# Interface substitutions in a nanobody against a ProP expression regulator

The starting design is a 124-residue nanobody (VHH) modelled against a largely helical site on a ProP expression regulator from Oceanospirillales. All structures and binding outcomes here are computational estimates, and none has been measured.

Target sequence: MQSVPHPENQNQQPETDNSLKNKEAHQLIEDLSARSDKDIMGHEAVRILRLLWPEIFRVSSPRPLKIGIDKDILATGLIPDRLLKIGLRCFTRLDQYLEATRTGRARIGLDGQSDGRVRLDEAVNADLMLYSRWCRQNPPRAFIGQLKLVKTTPENS

Starting nanobody: QVKLEESGGGSVQTGGSLRLTCAASGRTSSIEVVGWFRQAPGKEREFVSGISWSSGITGYADSVKGRFTISRDNAKNTVDLQMNSLKPEDTAIYYCAALVYDGDDPYTGYSTYWGQGTQVTVSS

Folding the sequences together gives this model.
Amino acid sequence: MQSVPHPENQNQQPETDNSLKNKEAHQLIEDLSARSDKDIMGHEAVRILRLLWPEIFRVSSPRPLKIGIDKDILATGLIPDRLLKIGLRCFTRLDQYLEATRTGRARIGLDGQSDGRVRLDEAVNADLMLYSRWCRQNPPRAFIGQLKLVKTTPENS
Amino acid sequence: QVKLEESGGGSVQTGGSLRLTCAASGRTSSIEVVGWFRQAPGKEREFVSGISWSSGITGYADSVKGRFTISRDNAKNTVDLQMNSLKPEDTAIYYCAALVYDGDDPYTGYSTYWGQGTQVTVSS
Repeated sequence: MQSVPHPENQNQQPETDNSLKNKEAHQLIEDLSARSDKDIMGHEAVRILRLLWPEIFRVSSPRPLKIGIDKDILATGLIPDRLLKIGLRCFTRLDQYLEATRTGRARIGLDGQSDGRVRLDEAVNADLMLYSRWCRQNPPRAFIGQLKLVKTTPENS
Repeated sequence: QVKLEESGGGSVQTGGSLRLTCAASGRTSSIEVVGWFRQAPGKEREFVSGISWSSGITGYADSVKGRFTISRDNAKNTVDLQMNSLKPEDTAIYYCAALVYDGDDPYTGYSTYWGQGTQVTVSS
């Protein structure tokens, strides 16, 4: 009986877009695994997630993730836990992600199906994060998020 | 990790004033923002006011701007909400919430901690 074929033993086919993305993801995993956490940029770990699950980890129009998607991802064995944590933290902190985290919005699971909805307390958390950043930037624009705020000068007693 | 306790609630007549205090204890050095929220009977919890822990920049919902003032005392780990010109529609349970950086949240690393609330009742 023939053993499982090696890639070098298979007929060469033109590489598909998914095959090229999988090769890039594996290369990034190798490269980043050799670095300490301080030498890994968050967007590099997000790129692995985007290559492996492009419909789930959309940066330009993110969808809120299923609670527990980190466990679903780890069960695939495709990305080490250390890199997954870095990537998820960076992705869920994106302004676009926080802005998409609105009460009642459907969450997306790893299979692309809806699984759960954003609760009010989760949307408040996202809006407080956006508010904290807005306070540091001092922009003359309206607060983005569910909790529209009017920025004022601090009042001291 | 962070515990919040509201105080200062009570009953007042329309036009009266109350001062609420949110006292933070535990790992308070990681607090980023404190907000006040309220929930009237039969309504969803809504935002009232917020303050940045480090900068002191404040924010208000339109319904309370000009009547309510939020302030902080980082030495005492407190945030106060001075409520003036109170109306019956301000009747609610008032909650404080703190956005805290901690590593326990599996996604962002930020958690929101809530107090148990204090009742404010404004009679006509």

Numbering is sequential along each chain, not antibody-specific. The nanobody's CDR3 reaches from target Gly68–Asp70 across Leu88–Arg93 to Asn125–Met129. CDR1 and CDR2 meet target Tyr131–Arg136, while framework Phe37, Phe47 and Trp114 cover target Val124, Leu147 and Leu149. Each variant modifies the nanobody and is compared with the parent sequence, the best design up to that point.

## 1. T108V

In CDR3, Thr108 rests against target Thr92 and Met129, and its backbone hydrogen-bonds to Arg93. The variant underperforms by a wide margin in silico and yields no reliable binding geometry. Valine is similar in shape but lacks the hydroxyl, which may support the loop's conformation or suit its polar surroundings.

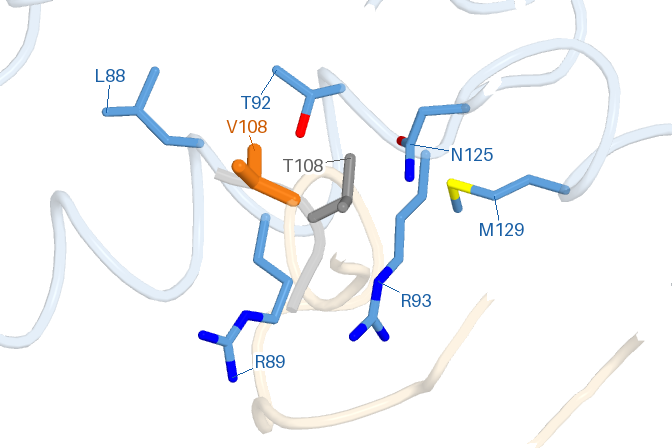
T108V overlaid on the parent pose near target Thr92, Arg93 and Met129, with the old side chain gray, the new one orange and target residues blue. Throughout, dashed lines are the polar contacts of just the one model drawn; some don't hold up in repeat predictions, and the text doesn't count them.

## 2. S55G and Y107D

Ser55 in CDR2 grazes target Cys135 and Pro154. Tyr107 in CDR3 lies against target Ile69, Leu88 and Thr92, hydrogen-bonding to Asp70 and the Gly68 and Ile69 backbone. The pair is predicted to weaken binding greatly, and its placement is uncertain. Losing the well-connected tyrosine is the likelier cause, although neither substitution is isolated.

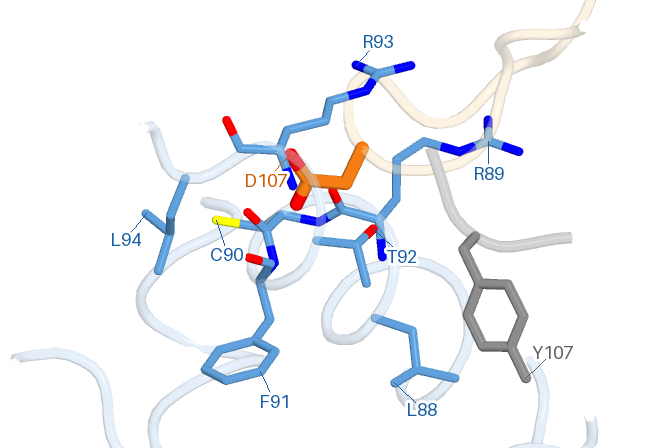
Y107D overlaid on the parent pose beside target Leu88, Arg89 and Thr92.

## 3. V33Y and L99Y

Val33 in CDR1 contacts target Tyr131 and Ser132, while Leu99 in CDR3 contacts target Leu128 and Met129. In silico, this variant underperforms severely, with no dependable pose. Either ring could crowd a helix face already fitted by smaller aliphatic side chains.

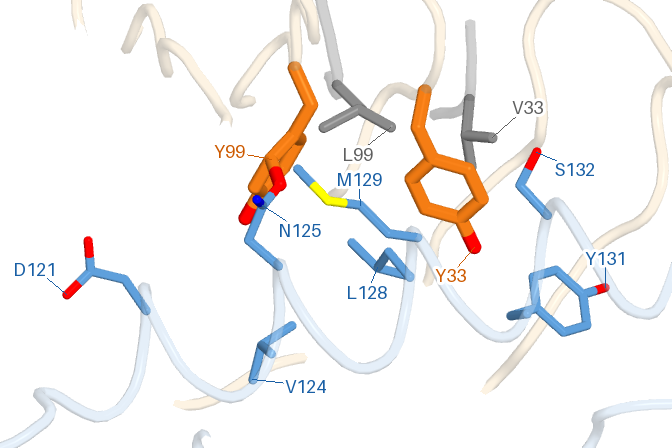
V33Y and L99Y with target Leu128, Met129, Tyr131 and Ser132.

## 4. G103L and G109N

Both CDR3 glycines lightly touch target Arg89, and Gly109 also brushes Arg93. Predicted binding weakens sharply, and the complex cannot be modelled with confidence. Added side chains may obstruct the loop or restrict its backbone, but their effects are inseparable here.

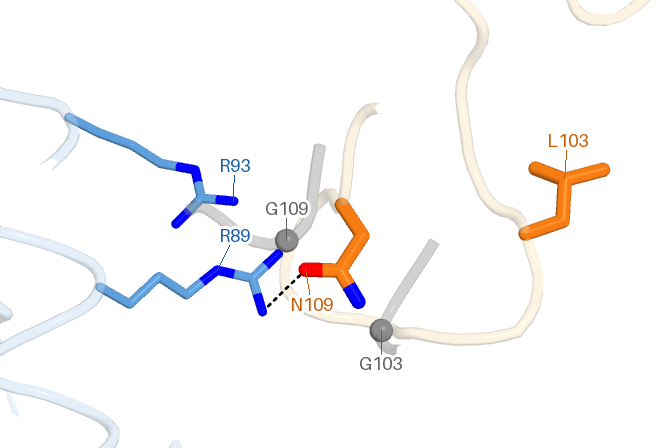
G103L and G109N with target Arg89 and Arg93.

## 5. I57Y and L99F

Ile57 in CDR2 sits against target Cys135 and Lys151, with a backbone hydrogen bond to Tyr131. Leu99 covers target Leu128 and Met129. The variant falls far below the parent sequence in silico and lacks a trustworthy pose. Aromatic bulk is again a plausible problem, at either position.

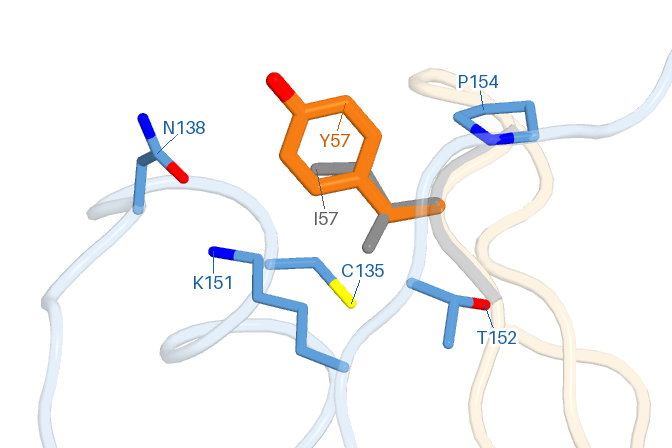
I57Y overlaid on the parent pose near target Cys135 and Lys151.

## 6. T108N and T112M

Thr108 adjoins target Thr92, Arg93 and Met129, and Thr112, also in CDR3, hydrogen-bonds to target Asn125. Replacing both is predicted to weaken binding substantially, leaving the orientation unresolved. Asparagine loses threonine's branched shape, and methionine cannot reproduce its hydroxyl bonding, so either could contribute.

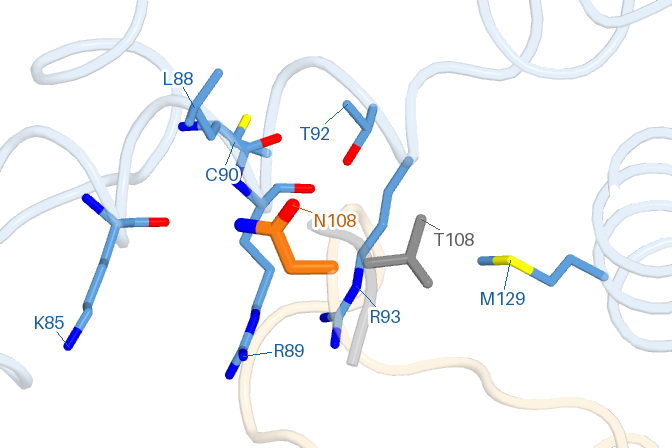
T108N overlaid on the parent pose among target Thr92, Arg93 and Met129.

## 7. T58A and T108Y

Thr58 in CDR2 hydrogen-bonds to target Thr152, while Thr108 lies against target Thr92 and Met129. This combination heavily underperforms in silico and gives no credible docking arrangement. Alongside variants 1 and 6, it suggests that position 108 needs both threonine's shape and its hydroxyl, though T58A may contribute.

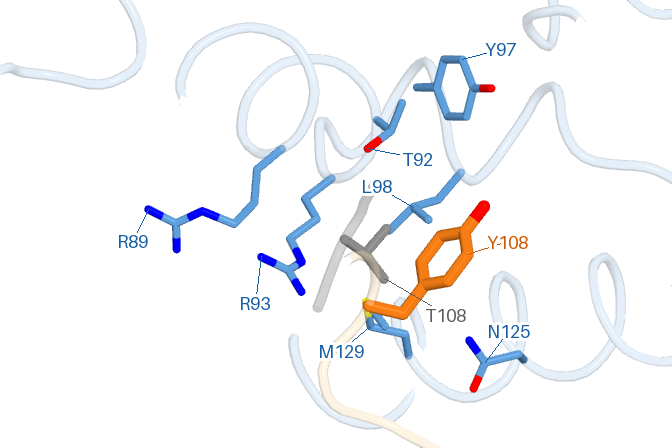
T108Y with target Thr92, Arg93 and Met129.

## 8. D105N

Asp105 in CDR3 makes only glancing contact with target Arg89. The substitution is predicted to strengthen binding and enters the parent sequence. Asn105 forms a backbone hydrogen bond to Arg89, while nanobody Glu32 loses its bond to target Ser132. Removing a charge from this acidic loop may let it settle more favorably.

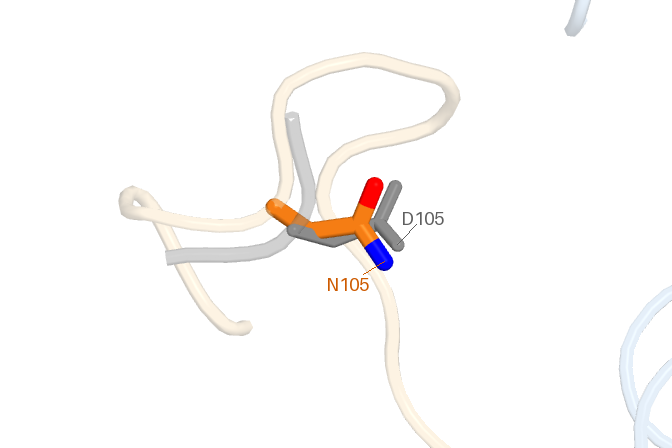
D105N, with no target residue close enough to be drawn.

## 9. G109E

Gly109 sits at the edge of target Arg89 and Arg93. With glutamate here, the variant underperforms in silico. Glu109 lies against Arg89 and forms salt bridges with both arginines, but the backbone hydrogen bonds from nanobody Asn105 to Arg89 and Thr108 to Arg93 disappear. A side chain here may disturb the loop more than charge pairing can repay, consistent with variant 4.

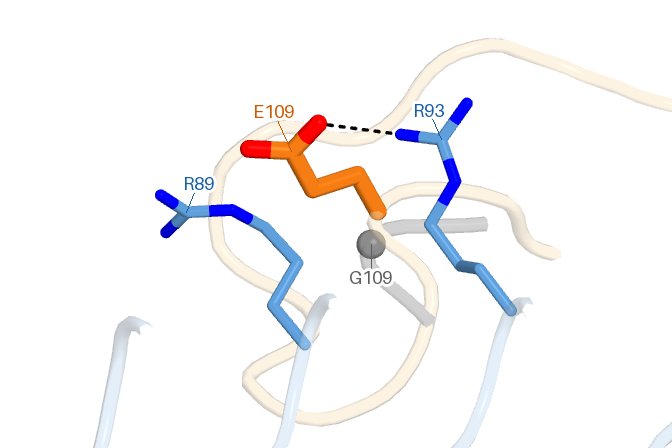
G109E with target Arg89 and Arg93.

## 10. I57L

Ile57 contacts target Cys135 and bonds through its backbone to Tyr131. Its isomer is predicted to weaken binding markedly. Leu57 keeps both interactions and also reaches target Trp134 and Pro140, while nanobody Gly103 gains a backbone bond to target Arg89. These contacts do not explain the loss. Isoleucine's β-branching, also absent in variant 5, may help shape CDR2.

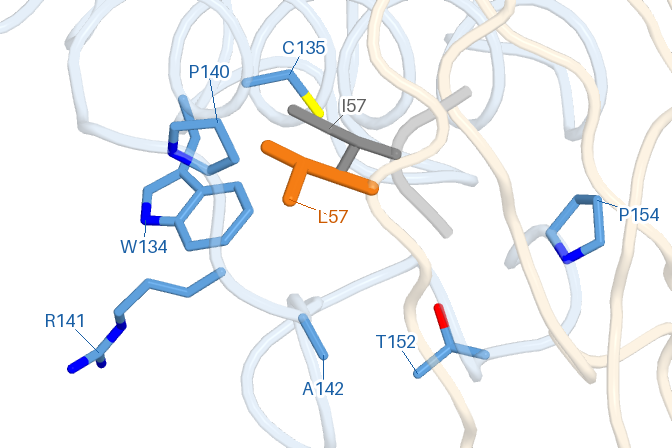
I57L with target Trp134, Cys135 and Pro140.

## 11. Y107R

Tyr107 hydrogen-bonds to target Gly68, Ile69 and Asp70 and rests on Leu88 and Thr92. Arginine underperforms drastically in silico, and no convincing pose emerges. With variant 2, this suggests that neither charge replaces a ring that covers nonpolar surface while positioning a hydroxyl.

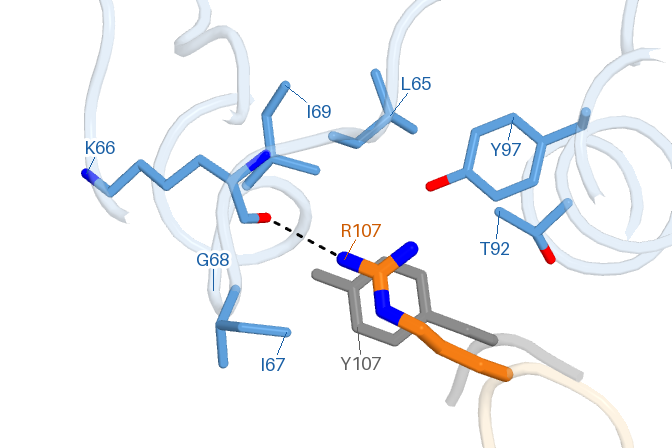
Y107R near target Gly68, Ile69 and Thr92.

## 12. S52H and G59D

In CDR2, Ser52 touches target Cys135, and Gly59 makes a backbone hydrogen bond to target Tyr131. The variant outperforms the parent sequence in silico, and both substitutions are carried forward. His52 spans target Ser132 and Cys135. Asp59 keeps the backbone bond, contacts target Tyr131, Phe143 and Ile144, and hydrogen-bonds to the Ile144 and Gly145 backbone. Nanobody Glu32 also regains its bond to Ser132. Both larger side chains plausibly fill unused space.

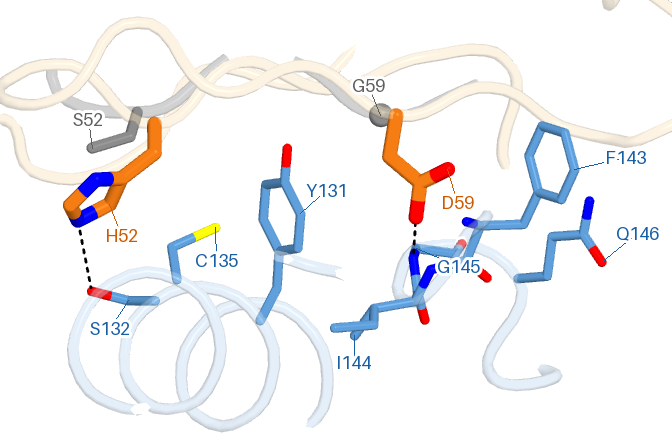
S52H and G59D with target Tyr131, Ser132, Cys135 and Phe143–Gly145.

## 13. T58V and P106Y

Thr58 now only skims target Tyr131, as Pro106 in CDR3 does target Arg89. Together, the substitutions are predicted to strengthen binding, and both are retained. Val58 remains peripheral, whereas Tyr106 reaches target Ile67. Nanobody Thr108 gains contact with target Arg93, although Asn105 loses its bond to Arg89. The added aromatic contact may explain the gain, but is not tested alone.

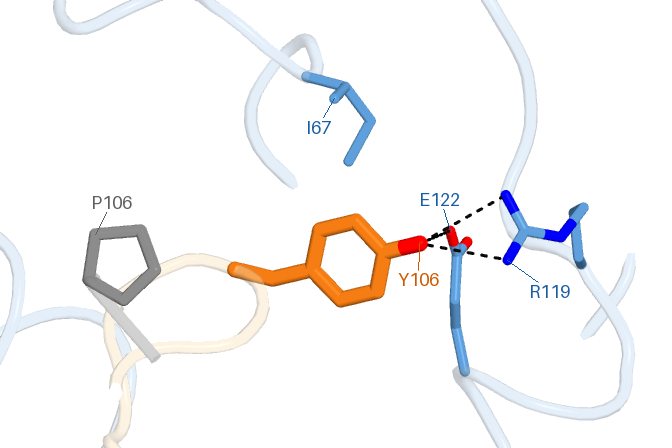
P106Y near target Ile67, Arg119 and Glu122, with the old binder overlaid on the new pose.

## 14. D59L and Y106F

In the current parent sequence, Asp59 lies against target Tyr131 and Phe143, and Tyr106 against target Ile67. This more hydrophobic variant underperforms in silico. Leu59 keeps the same neighbors, but the pose shifts and Phe106 moves to target Lys85, Arg89 and Arg93. Despite gains elsewhere, nanobody Tyr107 loses its bond to target Ile69, and Thr108 loses packing against target Thr92 and Arg93. Either discarded polar group may have helped orient the nanobody.

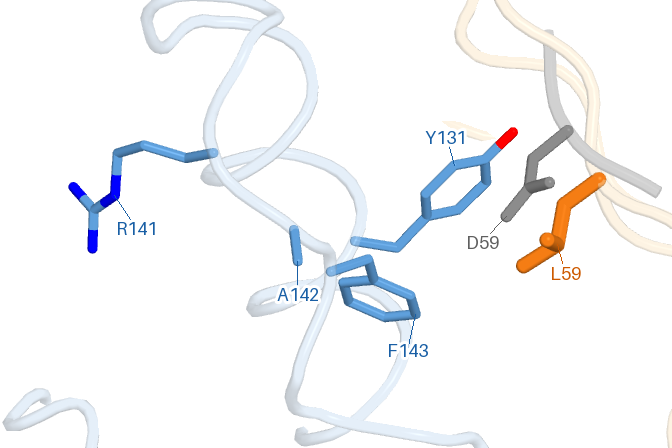
D59L with target Tyr131 and Phe143.

## 15. S54E and G103D

Neither Ser54 in CDR2 nor Gly103 in CDR3 contacts the target consistently. Predicted binding is essentially unchanged, so the parent sequence stands. Glu54 stays unengaged, while Asp103 forms a salt bridge and backbone bond with target Arg89. Nanobody Asn105 regains its Arg89 bond and Tyr106 meets target Leu88, but Thr108 loses packing against target Arg93. These changes may offset one another.

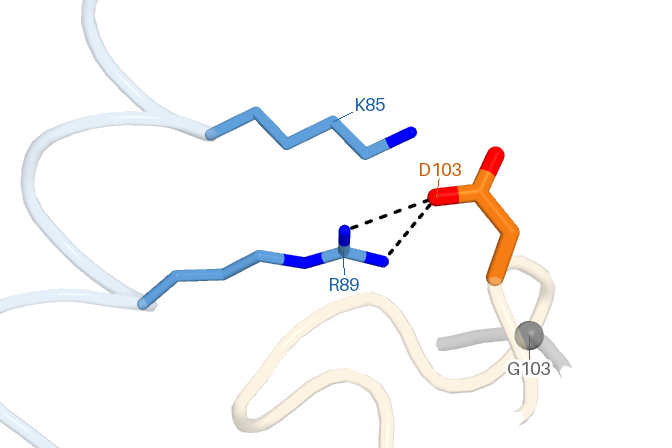
G103D with target Lys85 and Arg89.

## Final design and target preferences

Variant 13 is the best overall, combining S52H, T58V, G59D, D105N and P106Y. It far outperforms the starting design in silico, with a confidently predicted interface.

Final nanobody: QVKLEESGGGSVQTGGSLRLTCAASGRTSSIEVVGWFRQAPGKEREFVSGIHWSSGIVDYADSVKGRFTISRDNAKNTVDLQMNSLKPEDTAIYYCAALVYDGDNYYTGYSTYWGQGTQVTVSS

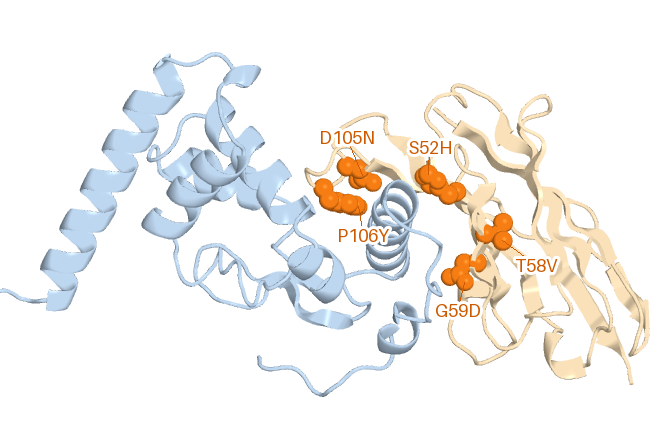
The final complex, with the target pale blue, the nanobody pale orange and side chains differing from the start as orange spheres.

The predictions favor preserving the CDR3 core: tyrosine at 107 against target Gly68–Asp70, Leu88 and Thr92, threonine at 108 against Thr92, Arg93 and Met129, and glycine at 109. Along target Asn125–Cys135, they favor isoleucine at nanobody position 57 and, on paired evidence only, aliphatic Val33 and Leu99 and hydrogen-bonding Thr112. The framework's Phe37 and Trp114 cover target Val124 but remain untested.

Predicted gains come from initially light contacts: neutral asparagine at 105, histidine at 52 paired with aspartate at 59, and tyrosine at 106 paired with valine at 58. The predictions argue against charges at 107, aromatic bulk at 33, 57 and 99, and even conservative swaps at 57 or 108. Salt bridges to target Arg89 and Arg93 bring no predicted gain in these variants, where they come at the expense of existing CDR3 contacts.